The starting design was a nanobody against the gammaproteobacterial transcription antitermination protein NusB. All structures and outcomes described here were computed, and none was verified experimentally.

Target sequence: MKPAARRRARECAVQALYSWQLSKNDIADVELQFLSEQDVKDVDIAYFRELLSGVAVNAASLDALMAPFLSRQLEELGQVERAVLRIALFELSKRDDVPYKVAINEAIELAKTFGAEDSHKFVNGVLDKVAPTVRKRK

Starting nanobody: EVQLVESGGGLVQPGGSLTLSCAASGFTISSWNFAWYRQAPGKKRELVAYILIKGNTYYMKSVKGRFTISRDNAKNSVYLQMNSLRAEDTAVYYCAANTSFSSDFYWGQGTLVTVSS

Co-folded model of the target and the binder:
């Protein structure tokens, strides 16, 4: 799949995870509804599914990775930033095929697309601290 | 105190239109994300539409082209314009809100929309 199709999958994943975080529905139902309701012809669907299931299954452990480095309580983290950070940490911890800098840069771009004015600065600041603890740059 | 109050629900014939309103109090909506959810009897609550701070919108496929979510910061309100209503749109509609920098979720009490001949 082309890098653009993976970028689209991350964008779709932010939207679906945002919906999941708000609704308390099962992630499988959120995934099915999203794929049936949205035009996904330019999306790496296998990667989208992996992001959704991977984040949902590992949500508690992903949150635990970032919690020591947040300037606020985990419960005070905004829903867009939470989804973006969960995707990035899933990629850093579980996807060896995603280079370190790609995971971070894609997270910053997601925060620019979906977050508030300063969300990307916040996301970058958190990942600068957490990413070395999860993956060695070498 | 943060409150969301929905209004504008009611009985309407198929093909008709309604405008739902979500009036916010206790905060200024300009830094908040909003969504409309609906729940029909015996069904799970489903996302209908959302509008993020930067104006990104989402619509479920069955309402895309018929429903429009919008915000009016001057009136501190969010709207759902519903056109070409169908029987399947019958549900209680809920407004939901959160900020980019808070995990707090706020829900209205809901407004009933009934689409029936």
């Amino acid at each position: 799949m082309k890098p653009a199709a993976r970028r689209r999958a991350r964008e779709c994943a932010v939207q679906a995870l945002y919906s999941w975080q708000l609704s308390k529905n099962d992630i499988a139902d959120v995934e099915l509804q999203f794929l049936s309701e949205q035009d996904v012809k330019d999306v790496d669907i296998a990667y989208f599914r992996e992001l959704l299931s991977g984040v949902a299954v590992n949500a508690a452990s992903l949150d635990a990775l970032m919690a020591p480095f947040l300037s606020r309580q985990l419960e005070e983290l905004g829903q867009v930033e939470r989804a973006v950070l969960r995707i990035a940490l899933f990629e850093l911890s579980k996807r060896d095929d995603v280079p370190y800098k790609v995971a971070i840069n894609e997270a910053i771009e997601l925060a620019k697309t979906f977050g508030a004015e300063d969300s990307h600065k916040f996301v970058n600041g958190v990942l600068d601290k957490v990413a070395p603890t999860v993956r060695k740059r070498k | 105190e943060v409150q969301l109050v929905e209004s504008g629900g009611g009985l309407v014939q198929p093909g008709g239109s309604l405008t739902l309103s979500c009036a916010a109090s206790g905060f200024t909506i300009s830094s908040w994300n909003f969504a409309w959810y609906r729940q029909a009897p015996g069904k799970k609550r489903e996302l209908v539409a959302y509008i993020l701070i930067k104006g990104n919108t989402y619509y479920m496929k069955s309402v895309k082209g018929r429903f429009t979510i919008s915000r009016d910061n001057a009136k501190n309100s969010v709207y759902l314009q519903m056109n070409s209503l169908r029987a399947e749109d019958t549900a209680v509609y809920y407004c939901a809100a959160n900020t980019s920098f808070s995990s707090d979720f706020y829900w209205g009490q809901g407004t009933l929309v009934t689409v029936s001949s």

Residues are numbered sequentially along each chain, without an antibody scheme. The binder's Tyr50 and Leu52, in CDR2, lay against target Tyr18, to which CDR3 residue Asn98 hydrogen-bonded. Further along, CDR3 paired its backbone with target Glu75, Glu76 and Gly78, while framework Tyr37 rested on target Leu22 and Ser23.

## Candidate 1

Tyr59→Asn/Ser103→Trp was computed to be unfavorable relative to the starting design. The backbone of binder Tyr59 had hydrogen-bonded to target Gln38, and Ser103 to the backbone of target Glu75. The candidate could not be placed reliably. Tryptophan may have crowded the target loop, but neither mutation was tested alone.

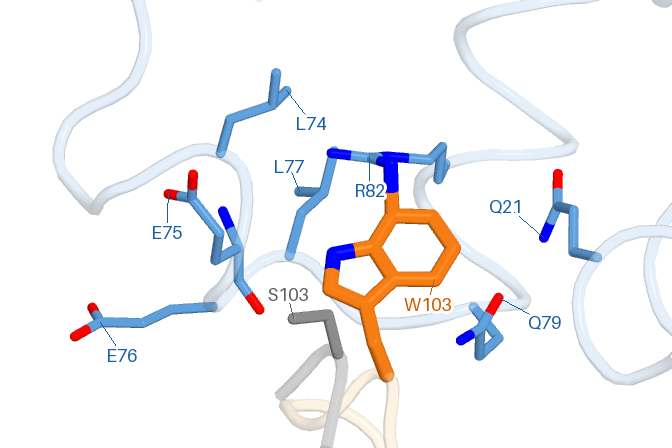
Ser103→Trp is shown near target Glu75, Leu77 and Gln79, with the old side chain gray, the new one orange and target residues blue. Throughout, dashed lines are the polar contacts of just the one model drawn; only those that persist from model to model count as bonds in the text.

## Candidate 2

Tyr50→Thr/Ser102→Arg was expected to hurt. Binder Tyr50 had hydrogen-bonded to target Gln15 and leaned on Tyr18, while Ser102 had paired backbones with target Glu76. No dependable pose emerged, so the missing aromatic ring was only one possible cause.

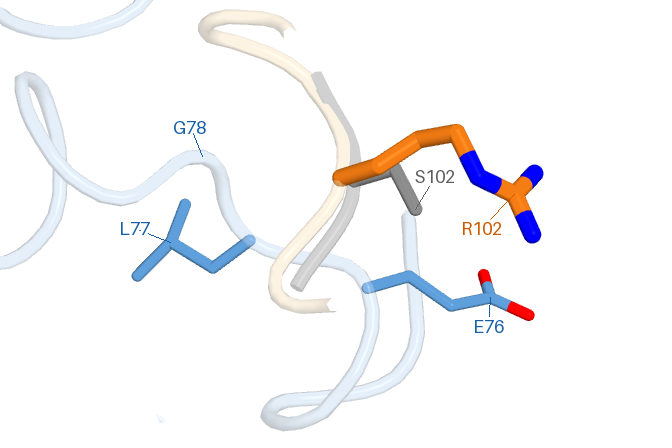
Ser102→Arg is shown beside target Glu76, Leu77 and Gly78.

## Candidate 3

Asn98→Asp was computed to be favorable and became the current lead. Like asparagine, this CDR3 aspartate hydrogen-bonded to target Tyr18 and lay against Gln79. A carboxylate of the same size may accept the tyrosine's hydrogen bond more strongly. The gain came despite losses elsewhere, including contact between binder Phe105 and target Gln21.

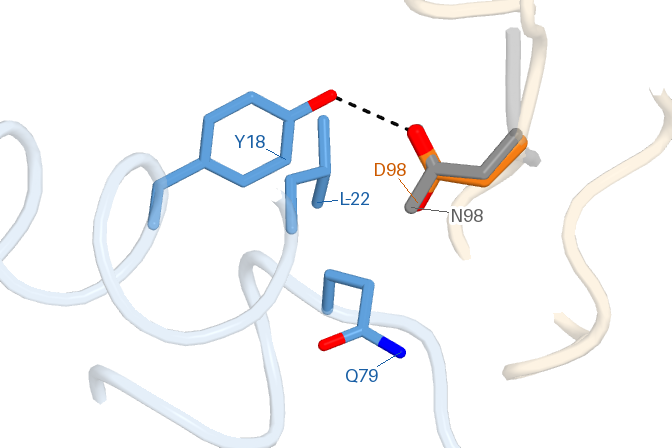
Asn98→Asp is shown with target Tyr18, Leu22 and Gln79.

## Candidate 4

Thr99→Asn/Phe105→Leu was expected to help, and both CDR3 mutations were carried forward. Either residue at position 99 only grazed target Gly78 and Gln79, and leucine preserved the hydrophobic contact with target Leu22. Elsewhere, binder Tyr58 gained a hydrogen bond to target Gln38. The nearly unchanged local contacts did not reveal which mutation mattered.

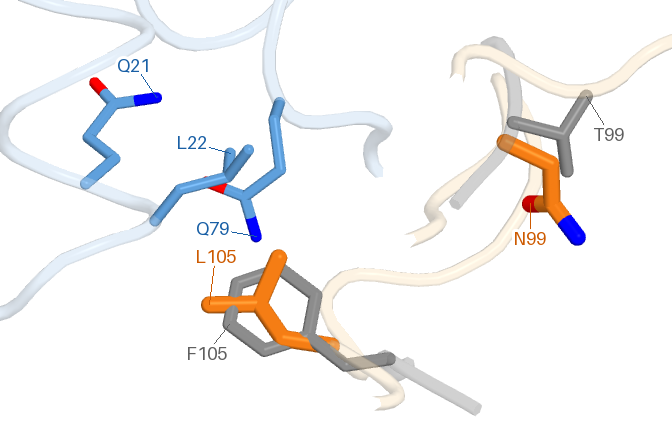
Thr99→Asn/Phe105→Leu is shown with target Gln21, Leu22 and Gln79.

## Candidate 5

Asp98→Glu was computed to be strongly unfavorable. The longer side chain kept the bond to target Tyr18 and added contacts with Leu22 and the Gln79 backbone. However, framework Tyr37, Lys44 and Arg45 lost contacts with target Ser19, Asp29 and Asn25, respectively. In this background, the extra length may have disturbed how the framework sat.

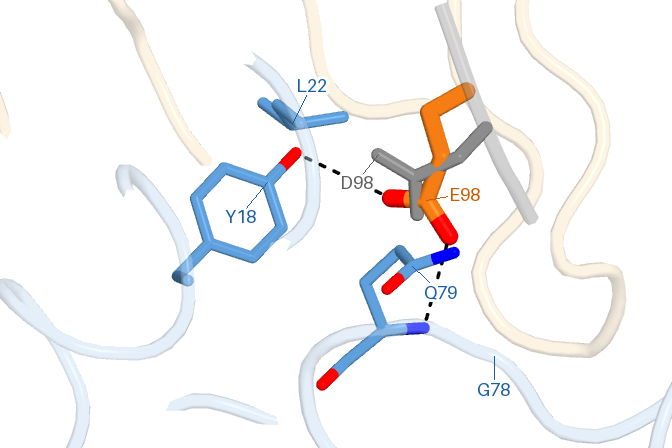
Asp98→Glu is shown among target Tyr18, Leu22, Gly78 and Gln79.

## Candidate 6

Asn33→Phe/Phe101→Ser was expected to hurt considerably. In the current lead, CDR1 Asn33 only brushed target Tyr18 and Val80, and CDR3 Phe101 lay against target Arg72. The candidate had no reliable pose. Added bulk near Tyr18 or loss of the ring beside the arginine could have been responsible.

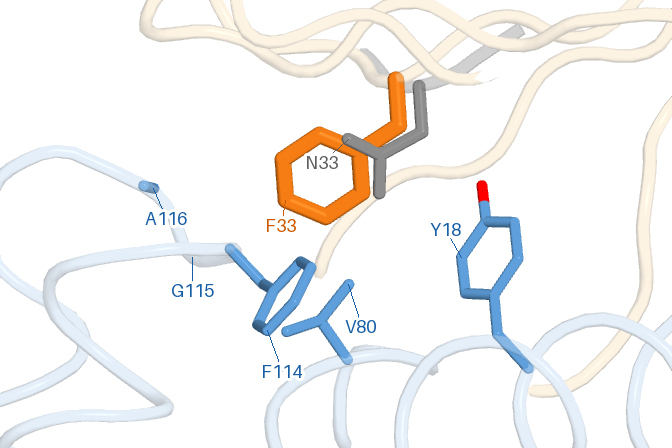
Asn33→Phe is shown near target Tyr18, Val80 and Phe114.

## Candidate 7

For Asn99→Thr/Ser100→Arg, the computed effect was strongly unfavorable. Binder position 99 remained peripheral. Arg100 kept the backbone pairing with target Gly78 and formed a salt bridge with Asp118, but lost serine's hydrogen bonds to target Arg72 and Glu81. It also brought positive charge close to Arg72, a repulsion that may have outweighed the salt bridge.

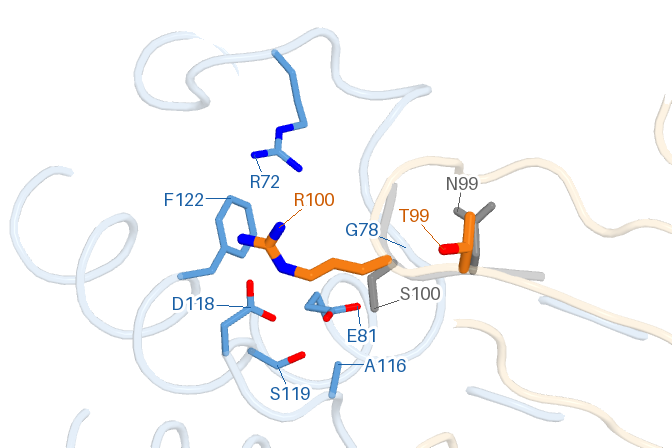
Asn99→Thr/Ser100→Arg is shown with target Arg72, Gly78, Glu81 and Asp118.

## Candidate 8

Tyr50→Lys was expected to hurt substantially. The CDR2 tyrosine had offered a hydrogen bond to target Gln15 and a flat surface to Tyr18, and with lysine the binder could not be placed confidently. A flexible, charged side chain was probably a poor substitute for the ring against this helix.

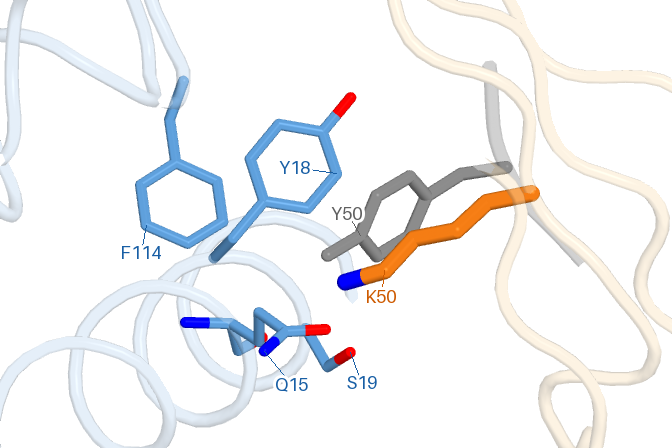
Tyr50→Lys is shown with target Gln15, Tyr18, Ser19 and Phe114.

## Candidate 9

Tyr58→Asn/Ser100→Glu was computed to be strongly favorable and became the current lead. In CDR2, position 58 exchanged its contacts with target Gln38 for a hydrogen bond to Glu37. In CDR3, Glu100 retained the backbone bonds to target Arg72 and Gly78, gave up the bond to Glu81 and reached Ala116. Negative charge may suit the neighborhood of Arg72, although the two mutations' contributions were not separated.

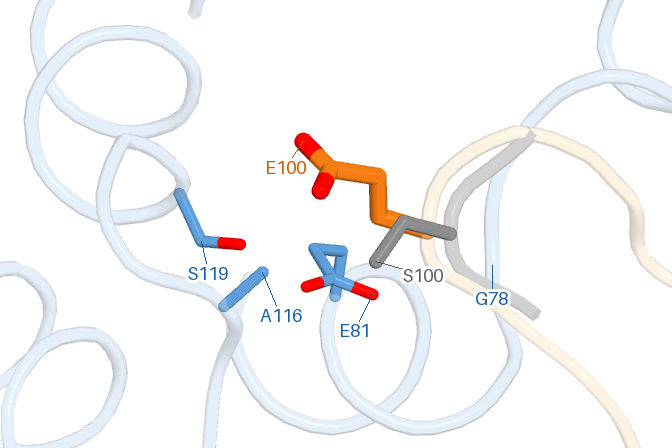
Ser100→Glu is shown with target Gly78, Glu81, Ala116 and Ser119.

## Candidate 10

Ser103→Asn was expected to hurt. The binder's serine had hydrogen-bonded to the backbones of target Leu74, Glu75 and Leu77, as well as to Gln79 and Arg82. Asparagine lost the bonds to both leucines, and contacts gained elsewhere did not compensate. The small hydroxyl appeared to fit this loop better than the larger amide.

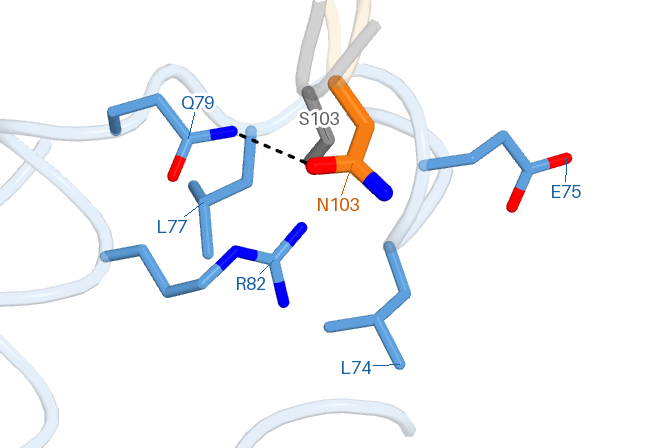
Ser103→Asn is shown with target Leu74, Glu75, Leu77, Gln79 and Arg82.

## Candidate 11

Asp104→Ser was computed to be favorable and was carried forward. The CDR3 aspartate had made no stable target contact, and serine only skimmed target Glu75. Direct contacts therefore explained little, though removing a negative charge near target Glu75 and Glu76 may have eased repulsion.

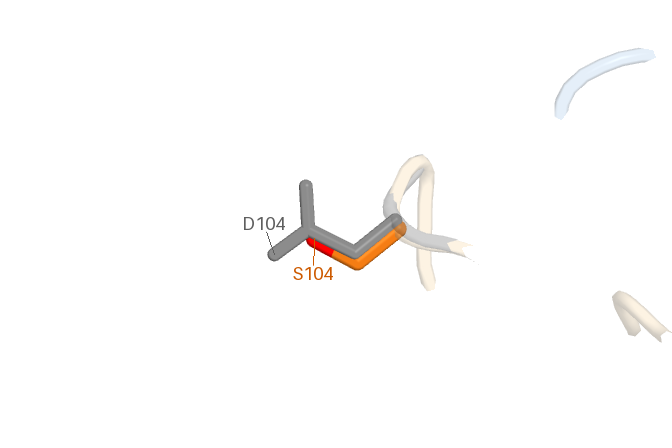
Asp104→Ser is shown with no target residue close enough to be drawn.

## Candidate 12

Asp98→Tyr/Phe101→Leu was expected to hurt greatly. Binder Asp98 had sat against target Tyr18 and Gln79, and Phe101 against target Arg72. No trustworthy pose was obtained. Tyrosine may have been too large for the aspartate's site, but the leucine could also have contributed.

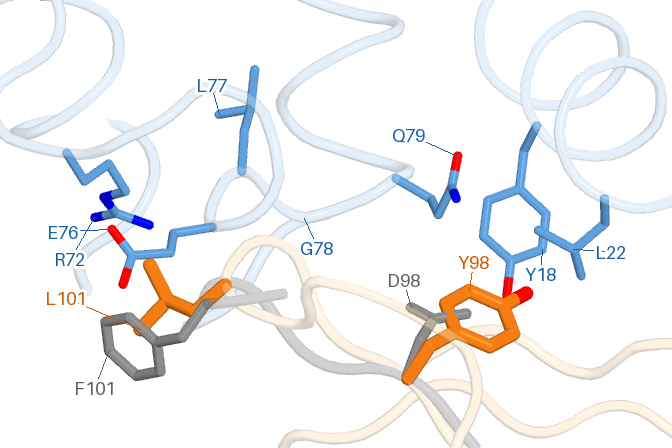
Asp98→Tyr/Phe101→Leu is laid onto the earlier design's pose, near target Tyr18, Leu22, Arg72 and Gln79.

## Candidate 13

The computed effect of Glu100→Ser/Phe101→Leu was strongly unfavorable. Binder position 100 lost its backbone bonds to target Arg72 and Gly78. Leu101 bonded to Arg72 through its backbone but did not reproduce the ring's packing, and binder Asn33, Thr57 and Asn58 also lost contacts. Because Ser100 had paired with Gly78 in earlier leads, serine alone was not an obvious explanation.

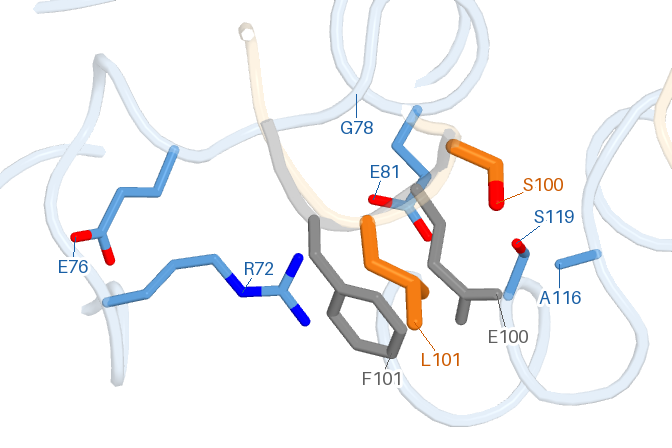
Glu100→Ser/Phe101→Leu is shown with target Arg72, Gly78, Glu81 and Ala116.

## Candidate 14

Asp98→Glu/Phe101→Tyr was computed to be roughly neutral, and the current lead was retained. Binder Glu98 kept the bond to target Tyr18 and added one to the Gln79 backbone, while Tyr101 still lay against target Arg72. Binder Lys64 and Ser103 lost bonds to target Ser36 and Leu74, respectively. The contrast with candidate 5 suggested that the cost of glutamate depended on the surrounding sequence.

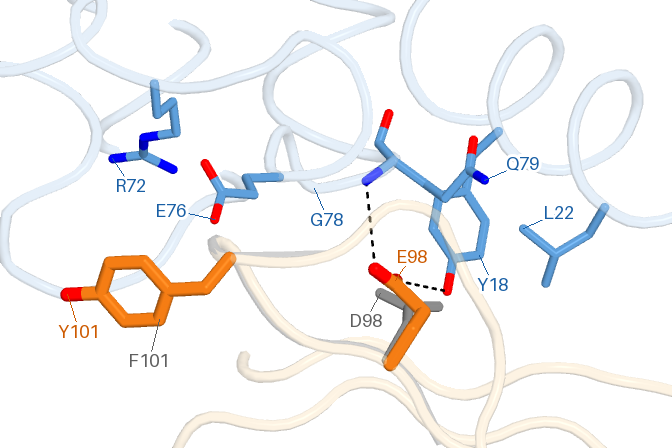
Asp98→Glu/Phe101→Tyr is shown with target Tyr18, Leu22, Arg72 and Gln79.

## Candidate 15

Glu100→Asp/Phe101→Tyr was expected to hurt markedly. Binder Asp100 added bonds to the backbones of target Gln79 and Val80, while Tyr101 rested on target Ala116 instead of Arg72. The pose shifted, gaining some polar contacts but separating binder Asn33 from target Tyr18, and binder Tyr37 and Leu47 from their contacts with target Leu22. Since Tyr101 was tolerated in candidate 14, the shorter acid or the combination was the likelier cause.

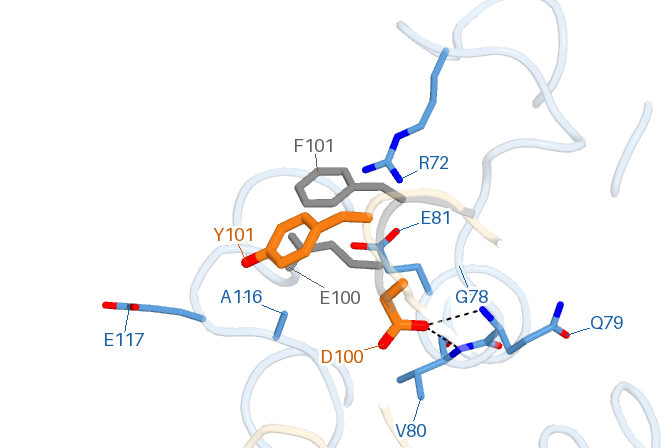
Glu100→Asp/Phe101→Tyr is shown with target Arg72, Gly78, Gln79, Val80 and Ala116.

## The resulting design

The best design was candidate 11, carrying Tyr58→Asn/Asn98→Asp/Thr99→Asn/Ser100→Glu/Asp104→Ser/Phe105→Leu. It was computed to be far more favorable than the starting design, with a confidently predicted interface.

Final nanobody: EVQLVESGGGLVQPGGSLTLSCAASGFTISSWNFAWYRQAPGKKRELVAYILIKGNTNYMKSVKGRFTISRDNAKNSVYLQMNSLRAEDTAVYYCAADNEFSSSLYWGQGTLVTVSS

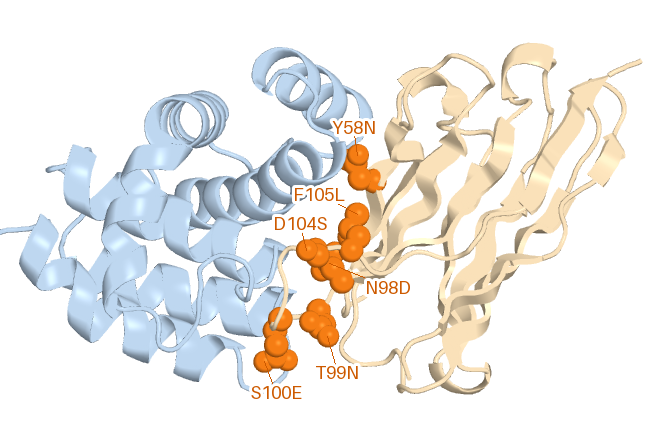
The whole final complex is shown with the target pale blue, the binder pale orange and side chains that differ from the start as orange spheres.

## What the predictions favored

The modelled interface rested largely on CDR2 and CDR3. Around target Tyr18, the predictions favored an aromatic Tyr50 and a short acidic Asp98 on the binder. Along the target loop from Arg72 to Gly78, they favored backbone pairing, with glutamate at binder position 100, an aromatic ring at 101, a small hydroxyl at 103 and an uncharged serine at 104. Binder Asn58 supplied hydrogen bonds to target Gln33 and Glu37, and leucine sufficed at 105. The evidence for positions 58, 100, 101 and 105 came only from paired mutations.

Single mutations argued against lysine at binder position 50, asparagine at 103 and, in one background, glutamate at 98. Paired mutations suggested avoiding bulky rings at 33, 98 and 103, arginine or aspartate at 100, and loss of the ring at 101. Extra local contacts were a poor guide by themselves, since several unfavorable candidates gained them while giving up others across the interface.